Biochemist: The target is an AIR carboxylase family protein from a Thermoleophilia bacterium: MNDDPHEIQLGHARSAEGPGVSAATREQVEEIFEQFGEAHPPVAFIVASRDEWTAAENAAGELTTRGIDHHTHELSPTRSPEVLDEFLSNAGMRGIRVIIATAGEVPWLPSMVATRTDLPVIGVPMESHTVGGLDTLLATAQAPAGMPVACMGIGNVRNAAIFAARILGAAPLPPRG

The starting design is a 63-residue minibinder: SEAERVIRRFRSSPDADLATLRRFFAELMRELRKARDAADVDTWFAVQPALHEVLYRLAEKAR

A model of the two together, with the target as the first chain:
Amino acid sequence: MNDDPHEIQLGHARSAEGPGVSAATREQVEEIFEQFGEAHPPVAFIVASRDEWTAAENAAGELTTRGIDHHTHELSPTRSPEVLDEFLSNAGMRGIRVIIATAGEVPWLPSMVATRTDLPVIGVPMESHTVGGLDTLLATAQAPAGMPVACMGIGNVRNAAIFAARILGAAPLPPRG
Amino acid sequence: SEAERVIRRFRSSPDADLATLRRFFAELMRELRKARDAADVDTWFAVQPALHEVLYRLAEKAR
């Protein structure tokens, strides 16, 4: 386990695992990891339910029209918390630049996302049966200090998509020279 | 914590009338704002389910 930088090309330690796995099996495993290592689209929608998924896909036309790649992920912090955590931990490295999260089945989902990433988070409070979205709006607009969520209007996933496009189109700050 | 005490009192009041629910809503909102301003993420999350339940029960009684 010497940390010789010249010998570490993928961030893996040179393996002491040896050939416990056939060459064909190792090749299959490497192919799977290469597929997971593909660049992710710069905009990720995170939704907790199928109904929210449909709303996100309907709004995603604003990104498609602008030639901006995107993908919608159904990730519930109550049903699949570890999957959500892993997704957020890797999001920036996979090329995601902006996250749009809906506050529907889990009203605090956008704020939860914002506590676990440094990426910009746009939150969309979804309309609710009982109070028309007042609950989801409160959860989205009251994110803890230091962990901001840009809150859209109730049900306005379209504006979230447009705002994501605006974020991507903003000029980066000049390098500190 | 004060937020935990408020949540426990609310959970112990399944038959709260409208006036009592309004008081719980005000108390929980106060605790949420305090947690928000302090970046107290654990308290912020702990308050959310109770706050939303109070809001739902207020809506039911307004029918």

Where do they meet?

Structural biologist: The site combines target helix residues, including Met112, Asp135 and Leu138, with loop residues such as Trp108, Gln142 and Pro144. The binder faces it with helices 2 and 3. Every residue we mention above 100 is the target's; the rest are the binder's. All structures and outcomes here are computed predictions, not measurements.

Biochemist: Is the first mutation, p.Pro49Ser in helix 3, likely to harm binding?

Structural biologist: No, it is predicted to be neutral. Proline rests against Trp108, whereas serine only grazes it. Gln48 and His52 also leave that ring, but gain an Ala139 contact and an Asp135 hydrogen bond, respectively, which may compensate. The starting design remains the current lead.

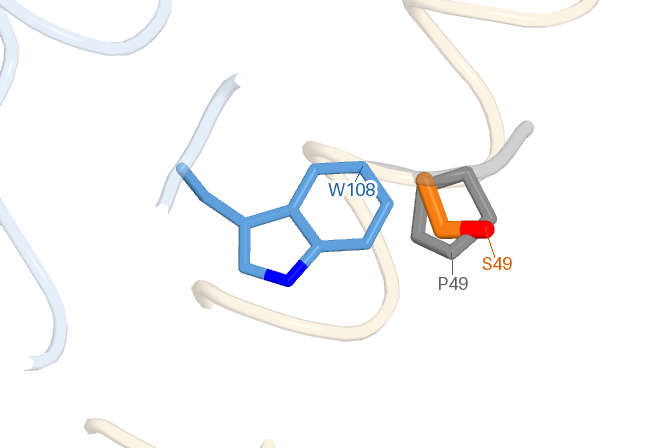
The p.Pro49Ser site beside Trp108, with the old side chain gray, the new one orange and target residues blue. Only one of the repeated predictions is pictured each time, with dashes for its possible hydrogen bonds; the text follows the consensus of the predictions, so the two can differ.

Biochemist: Does p.Ala59Leu, further along helix 3, do anything to binding?

Structural biologist: Yes, it is predicted to weaken it. Alanine lightly brushes Thr130 and Val131. Leucine may be too bulky there, but the variant cannot be placed reliably, so that is a guess.

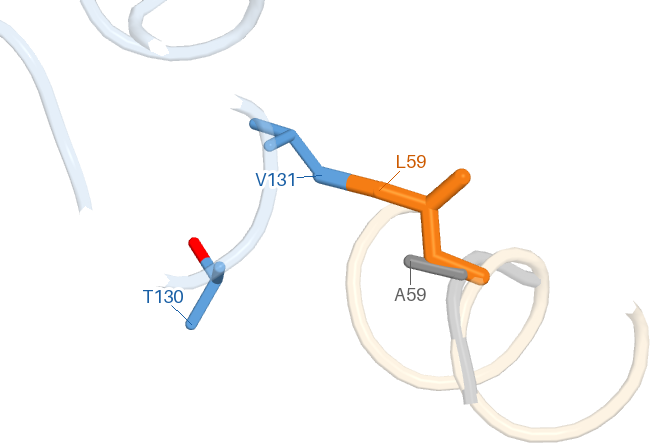
The p.Ala59Leu site with target Thr130 and Val131.

Biochemist: What should p.His52Lys, in helix 3, do to complex formation?

Structural biologist: It is predicted to leave it unaffected. Histidine touches Pro107, Trp108 and Asp135, while lysine keeps only Pro107. The contacts don't explain why that loss is tolerated. The current lead stands.

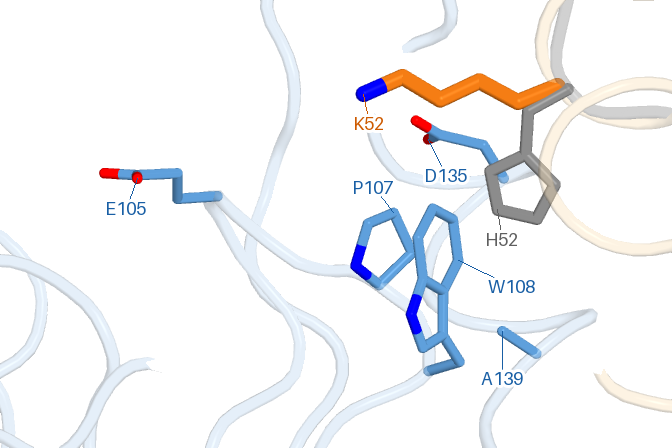
The p.His52Lys site with target Pro107, Trp108 and Asp135.

Biochemist: Is p.Ala39Glu, in the loop before helix 3, likely to be harmful?

Structural biologist: Yes, weaker binding is predicted. Alanine skims Pro144, Ala145 and Met147. The glutamate variant's placement is uncertain, though a charge plausibly suits that nonpolar patch poorly.

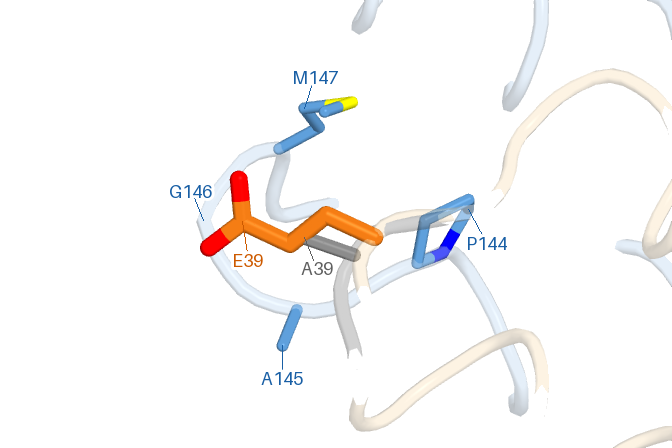
The p.Ala39Glu site with target Pro144, Ala145 and Met147.

Biochemist: Does p.Phe45Leu, in helix 3, affect binding at all?

Structural biologist: Yes, it strengthens predicted binding. Phenylalanine lies against Trp108, Met112 and Thr115; leucine only brushes Trp108, Met112 and Arg116. Neighbouring Trp44 trades packing on Trp108 and Gln142 for Met112, and Tyr56 loses its hydrogen bond to Asp135. Those changes don't readily explain a gain, though the smaller side chain may relieve crowding. This becomes the current lead.

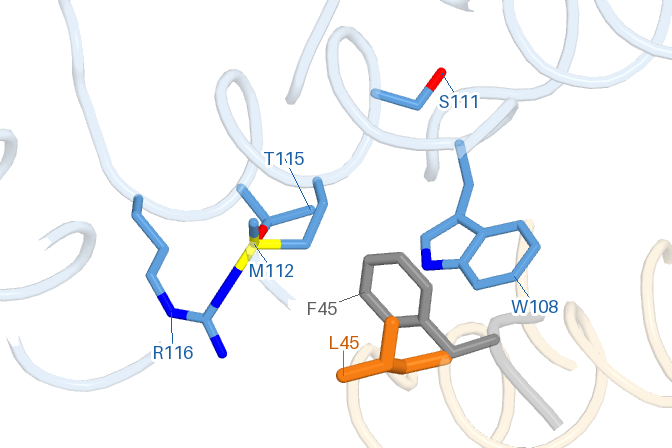
The p.Phe45Leu site with target Trp108, Met112, Thr115 and Arg116.

Biochemist: What is your forecast for p.His52Ile?

Structural biologist: Complex formation is predicted to stay about the same. In the current lead, histidine contacts Pro107 and Asp135. Isoleucine contacts Trp108 and Asp135, and Tyr56 regains its hydrogen bond. It looks like an even exchange, and histidine stays.

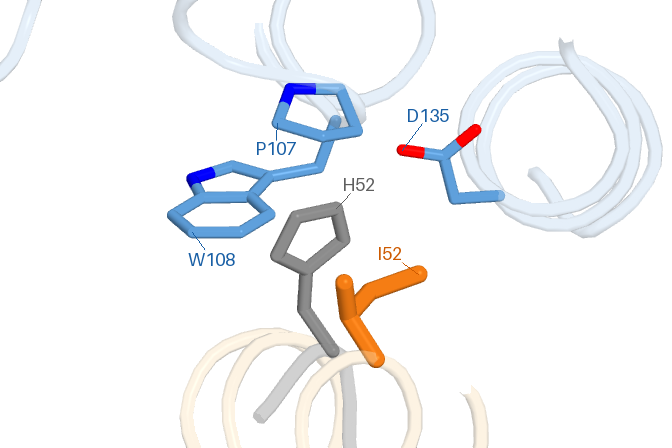
The p.His52Ile site with target Pro107, Trp108 and Asp135.

Biochemist: Is p.Ala39Met likely to hurt binding?

Structural biologist: Yes, that is the prediction. Alanine's light touch on the target's Pro144 loop gives way to an uncertain arrangement. Since methionine is uncharged, size may matter here as well.

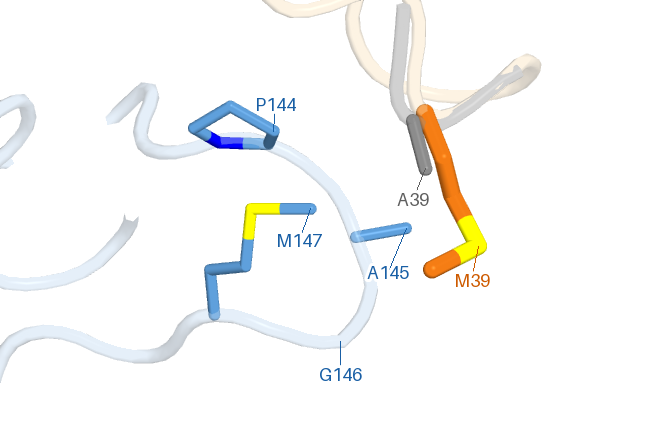
The p.Ala39Met site with target Pro144, Ala145 and Met147.

Biochemist: Does p.Arg36Ser, in helix 2, change binding?

Structural biologist: Yes, it is expected to weaken it. Arginine hydrogen-bonds to Gln142 and lies along Gln142 and Pro144, while its backbone bonds to that of Ala145. The serine variant has no dependable placement, but so short a side chain probably cannot replace arginine's reach.

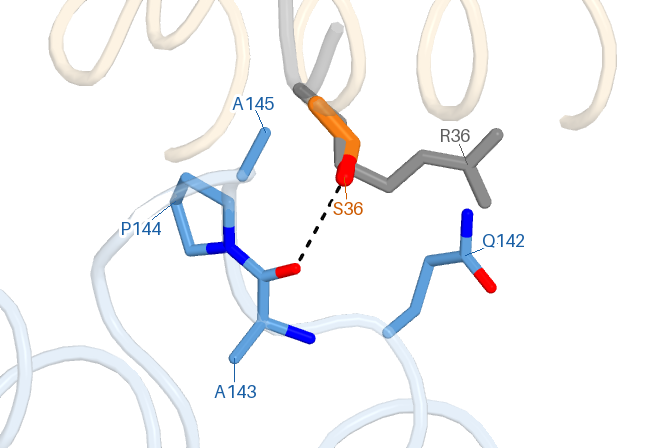
The p.Arg36Ser site with target Gln142, Pro144 and Ala145.

Biochemist: How should p.Ala39Lys affect complex formation?

Structural biologist: It is predicted to be disfavoured. Where alanine fits beside Pro144, Ala145 and Met147, lysine's position is unresolved. Negative, neutral and positive replacements all do worse, suggesting limited room.

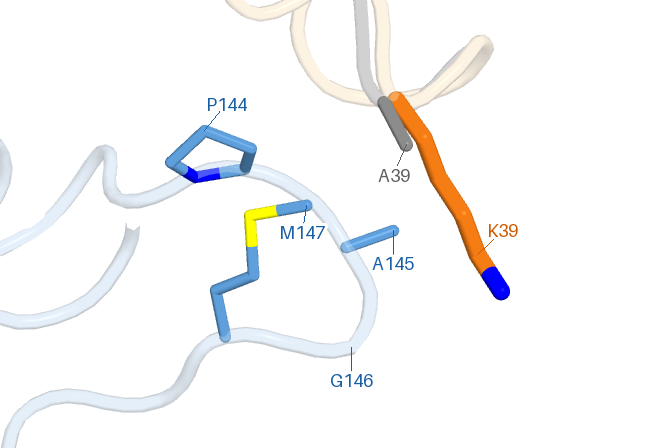
The p.Ala39Lys site with target Pro144, Ala145 and Met147.

Biochemist: This round combines p.Ser12Asp in helix 1 with p.Pro49Gln, p.His52Ile and p.Val54Ala in helix 3. Is that likely to be harmful?

Structural biologist: No, it is predicted to be beneficial. Positions 12 and 54 make no lasting target contact before or after. Gln49 keeps proline's contact with Trp108, and Ile52 adds that ring to Pro107 and Asp135. Leu45 also settles against Trp108, Gln48 moves from it to Ala139, and Tyr56 bonds to Asp135 again. Replacing a proline may help the helix, but no single mutation can take the credit. All four enter the current lead.

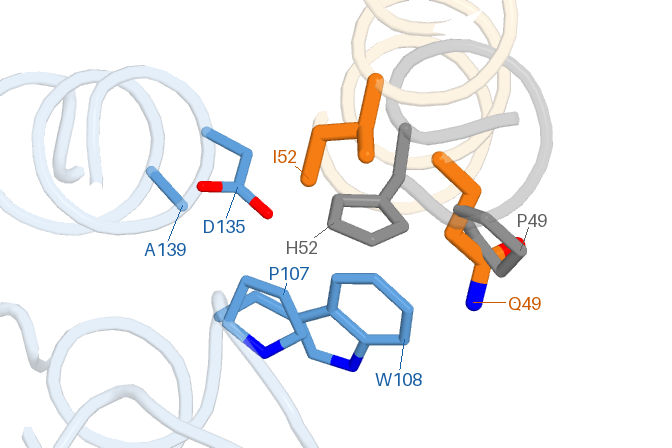
The p.His52Ile and p.Pro49Gln sites with target Pro107, Trp108, Asp135 and Ala139.

Biochemist: Does p.Ala39Gly do anything to binding?

Structural biologist: Yes, computed binding weakens. Both residues just graze Pro144, Ala145 and Met147, so the contacts offer no explanation. Glycine may make the binder's loop too flexible, while alanine is small without that cost.

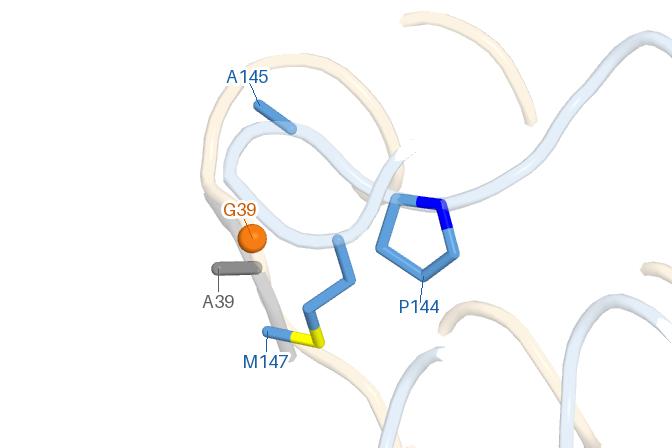
The p.Ala39Gly site with target Pro144, Ala145 and Met147.

Biochemist: What do you expect from p.Val41His, p.Gln48Tyr, p.Gln49Lys and p.Tyr56Lys together, all in helix 3?

Structural biologist: Complex formation is predicted to be strongly disfavoured. In the current lead, Val41 meets Thr115 and Met147, Gln48 meets Ala139, and Gln49 meets Trp108. Tyr56 covers Thr130 and Val131 and bonds to Asp135. The variant cannot be positioned with confidence, and the blame cannot be divided. None is kept.

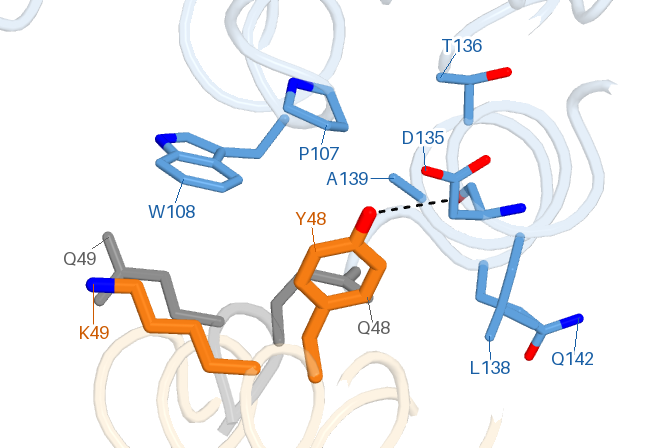
The p.Gln48Tyr and p.Gln49Lys sites with target Trp108, Leu138 and Ala139.

Biochemist: Is p.Trp44Val, in helix 3, likely to harm binding?

Structural biologist: Yes, the predicted harm is large. Tryptophan sits against Ser111 and Pro144 and hydrogen-bonds to the Gln142 backbone. Valine's placement is uncertain, but it lacks both the broad ring and its NH donor, which probably explains the loss.

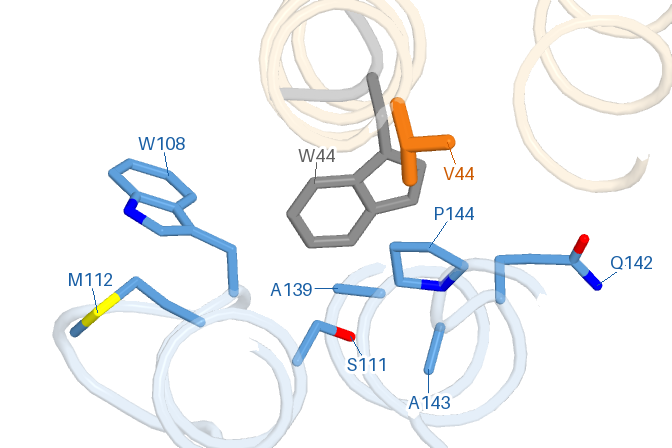
The p.Trp44Val site with target Ser111, Gln142 and Pro144.

Biochemist: Does p.Ile52Glu make any difference?

Structural biologist: Yes, it weakens predicted binding. Glutamate keeps Pro107 but loses isoleucine's contacts with Trp108 and Asp135. Lysine, in the starting design, also keeps only Pro107 without a penalty, so repulsion from Asp135 is a plausible cause.

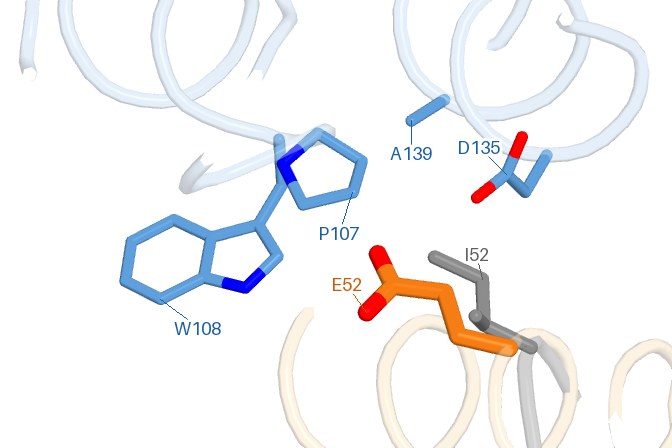
The p.Ile52Glu site with target Pro107, Trp108 and Asp135.

Biochemist: How does complex formation fare with p.Leu45Arg?

Structural biologist: It is predicted to be heavily disfavoured. Leucine now contacts Trp108 and Met112. Arginine retains only Trp108, and Ile52 loses its hold on that ring. With leucine ahead of both phenylalanine and arginine, this patch seems to prefer a moderately sized hydrophobic group.

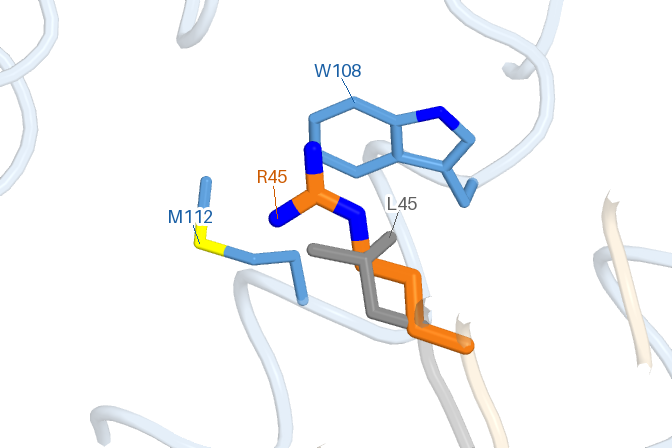
The p.Leu45Arg site with target Trp108 and Met112.

Biochemist: Is p.Gln48Met likely to be harmful?

Structural biologist: No, a large benefit is predicted. Glutamine contacts Ala139, while methionine reaches Leu138 too. Its flexible, nonpolar side chain probably suits that pair better than an amide does. Val41 also gains Met112, and Trp44 regains packing against Trp108 and Gln142. This becomes the current lead.

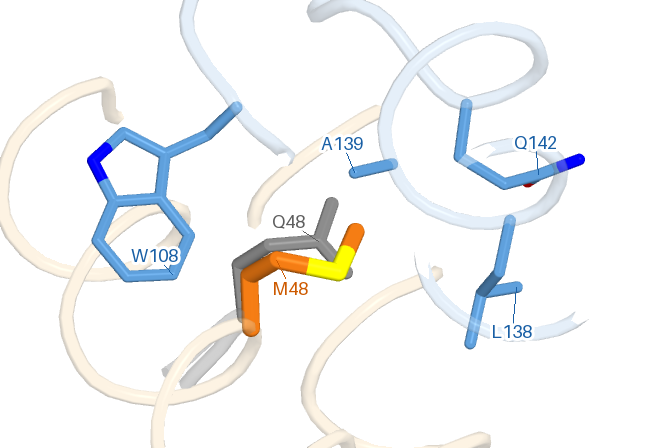
The p.Gln48Met site with target Trp108, Leu138, Ala139 and Gln142.

Biochemist: Does a round combining p.Ser13Thr, in a loop, with p.Gln49Lys, p.Ile52His and p.Tyr56Lys alter binding?

Structural biologist: Yes, it is predicted to weaken it. Position 13 has no steady target contact either way, and Lys49 keeps Trp108. His52 loses Pro107 but hydrogen-bonds to Asp135. Lys56 merely brushes Thr130, giving up tyrosine's packing and hydrogen bond, and Leu55 loses Val131 and Leu134. That end of helix 3 may be loosening, though no mutation is isolated. None is kept.

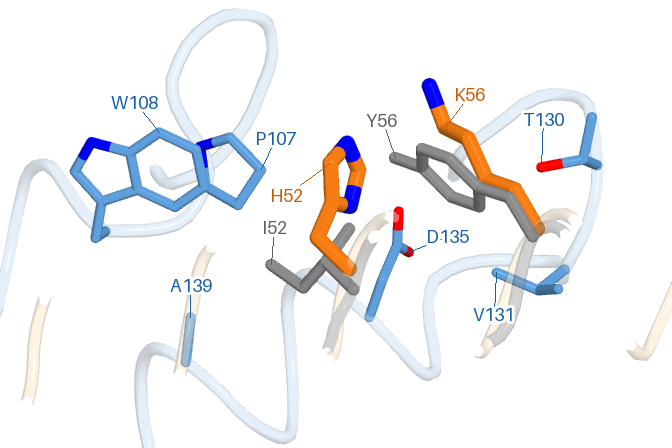
The p.Ile52His and p.Tyr56Lys sites with target Pro107, Trp108, Thr130, Val131 and Asp135.

Biochemist: Which design comes out best overall?

Structural biologist: The one carrying p.Ser12Asp, p.Phe45Leu, p.Gln48Met, p.Pro49Gln, p.His52Ile and p.Val54Ala. It is predicted to bind far better than the start, with a confidently modelled interface. Its sequence is: SEAERVIRRFRDSPDADLATLRRFFAELMRELRKARDAADVDTWLAVMQALIEALYRLAEKAR

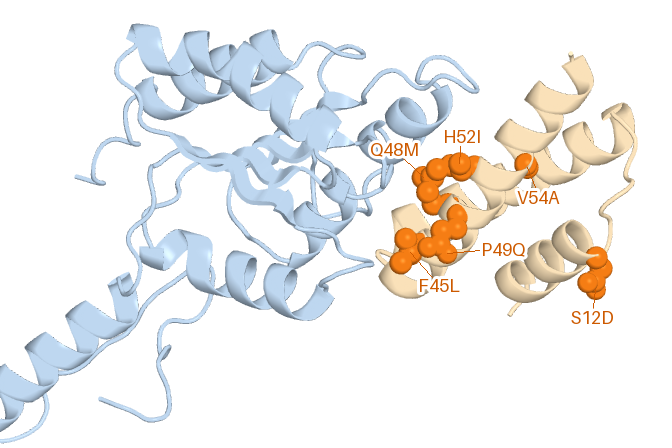
The whole final complex, with the target pale blue, the binder pale orange and side chains that differ from the start as orange spheres.

Biochemist: So what does this target want from a binder?

Structural biologist: The predictions favour a largely hydrophobic helix 3 face, supported by hydrogen bonds. They favour tryptophan at 44, bonding to the Gln142 backbone, leucine at 45 against Trp108 and Met112, and methionine at 48 on Leu138 and Ala139. Arginine at 36 reaches Gln142 and Pro144, and alanine suits loop position 39.

Position 52 tolerates histidine, isoleucine or lysine in the settings tried, and 49 also seems permissive. Val41, Leu55 and Tyr56 extend the modelled interface, with tyrosine bonding to Asp135, though none is tested alone.

The predictions argue against shrinking 36 or 44, placing arginine at 45 or glutamate at 52, enlarging 39 or 59, and putting glycine at 39.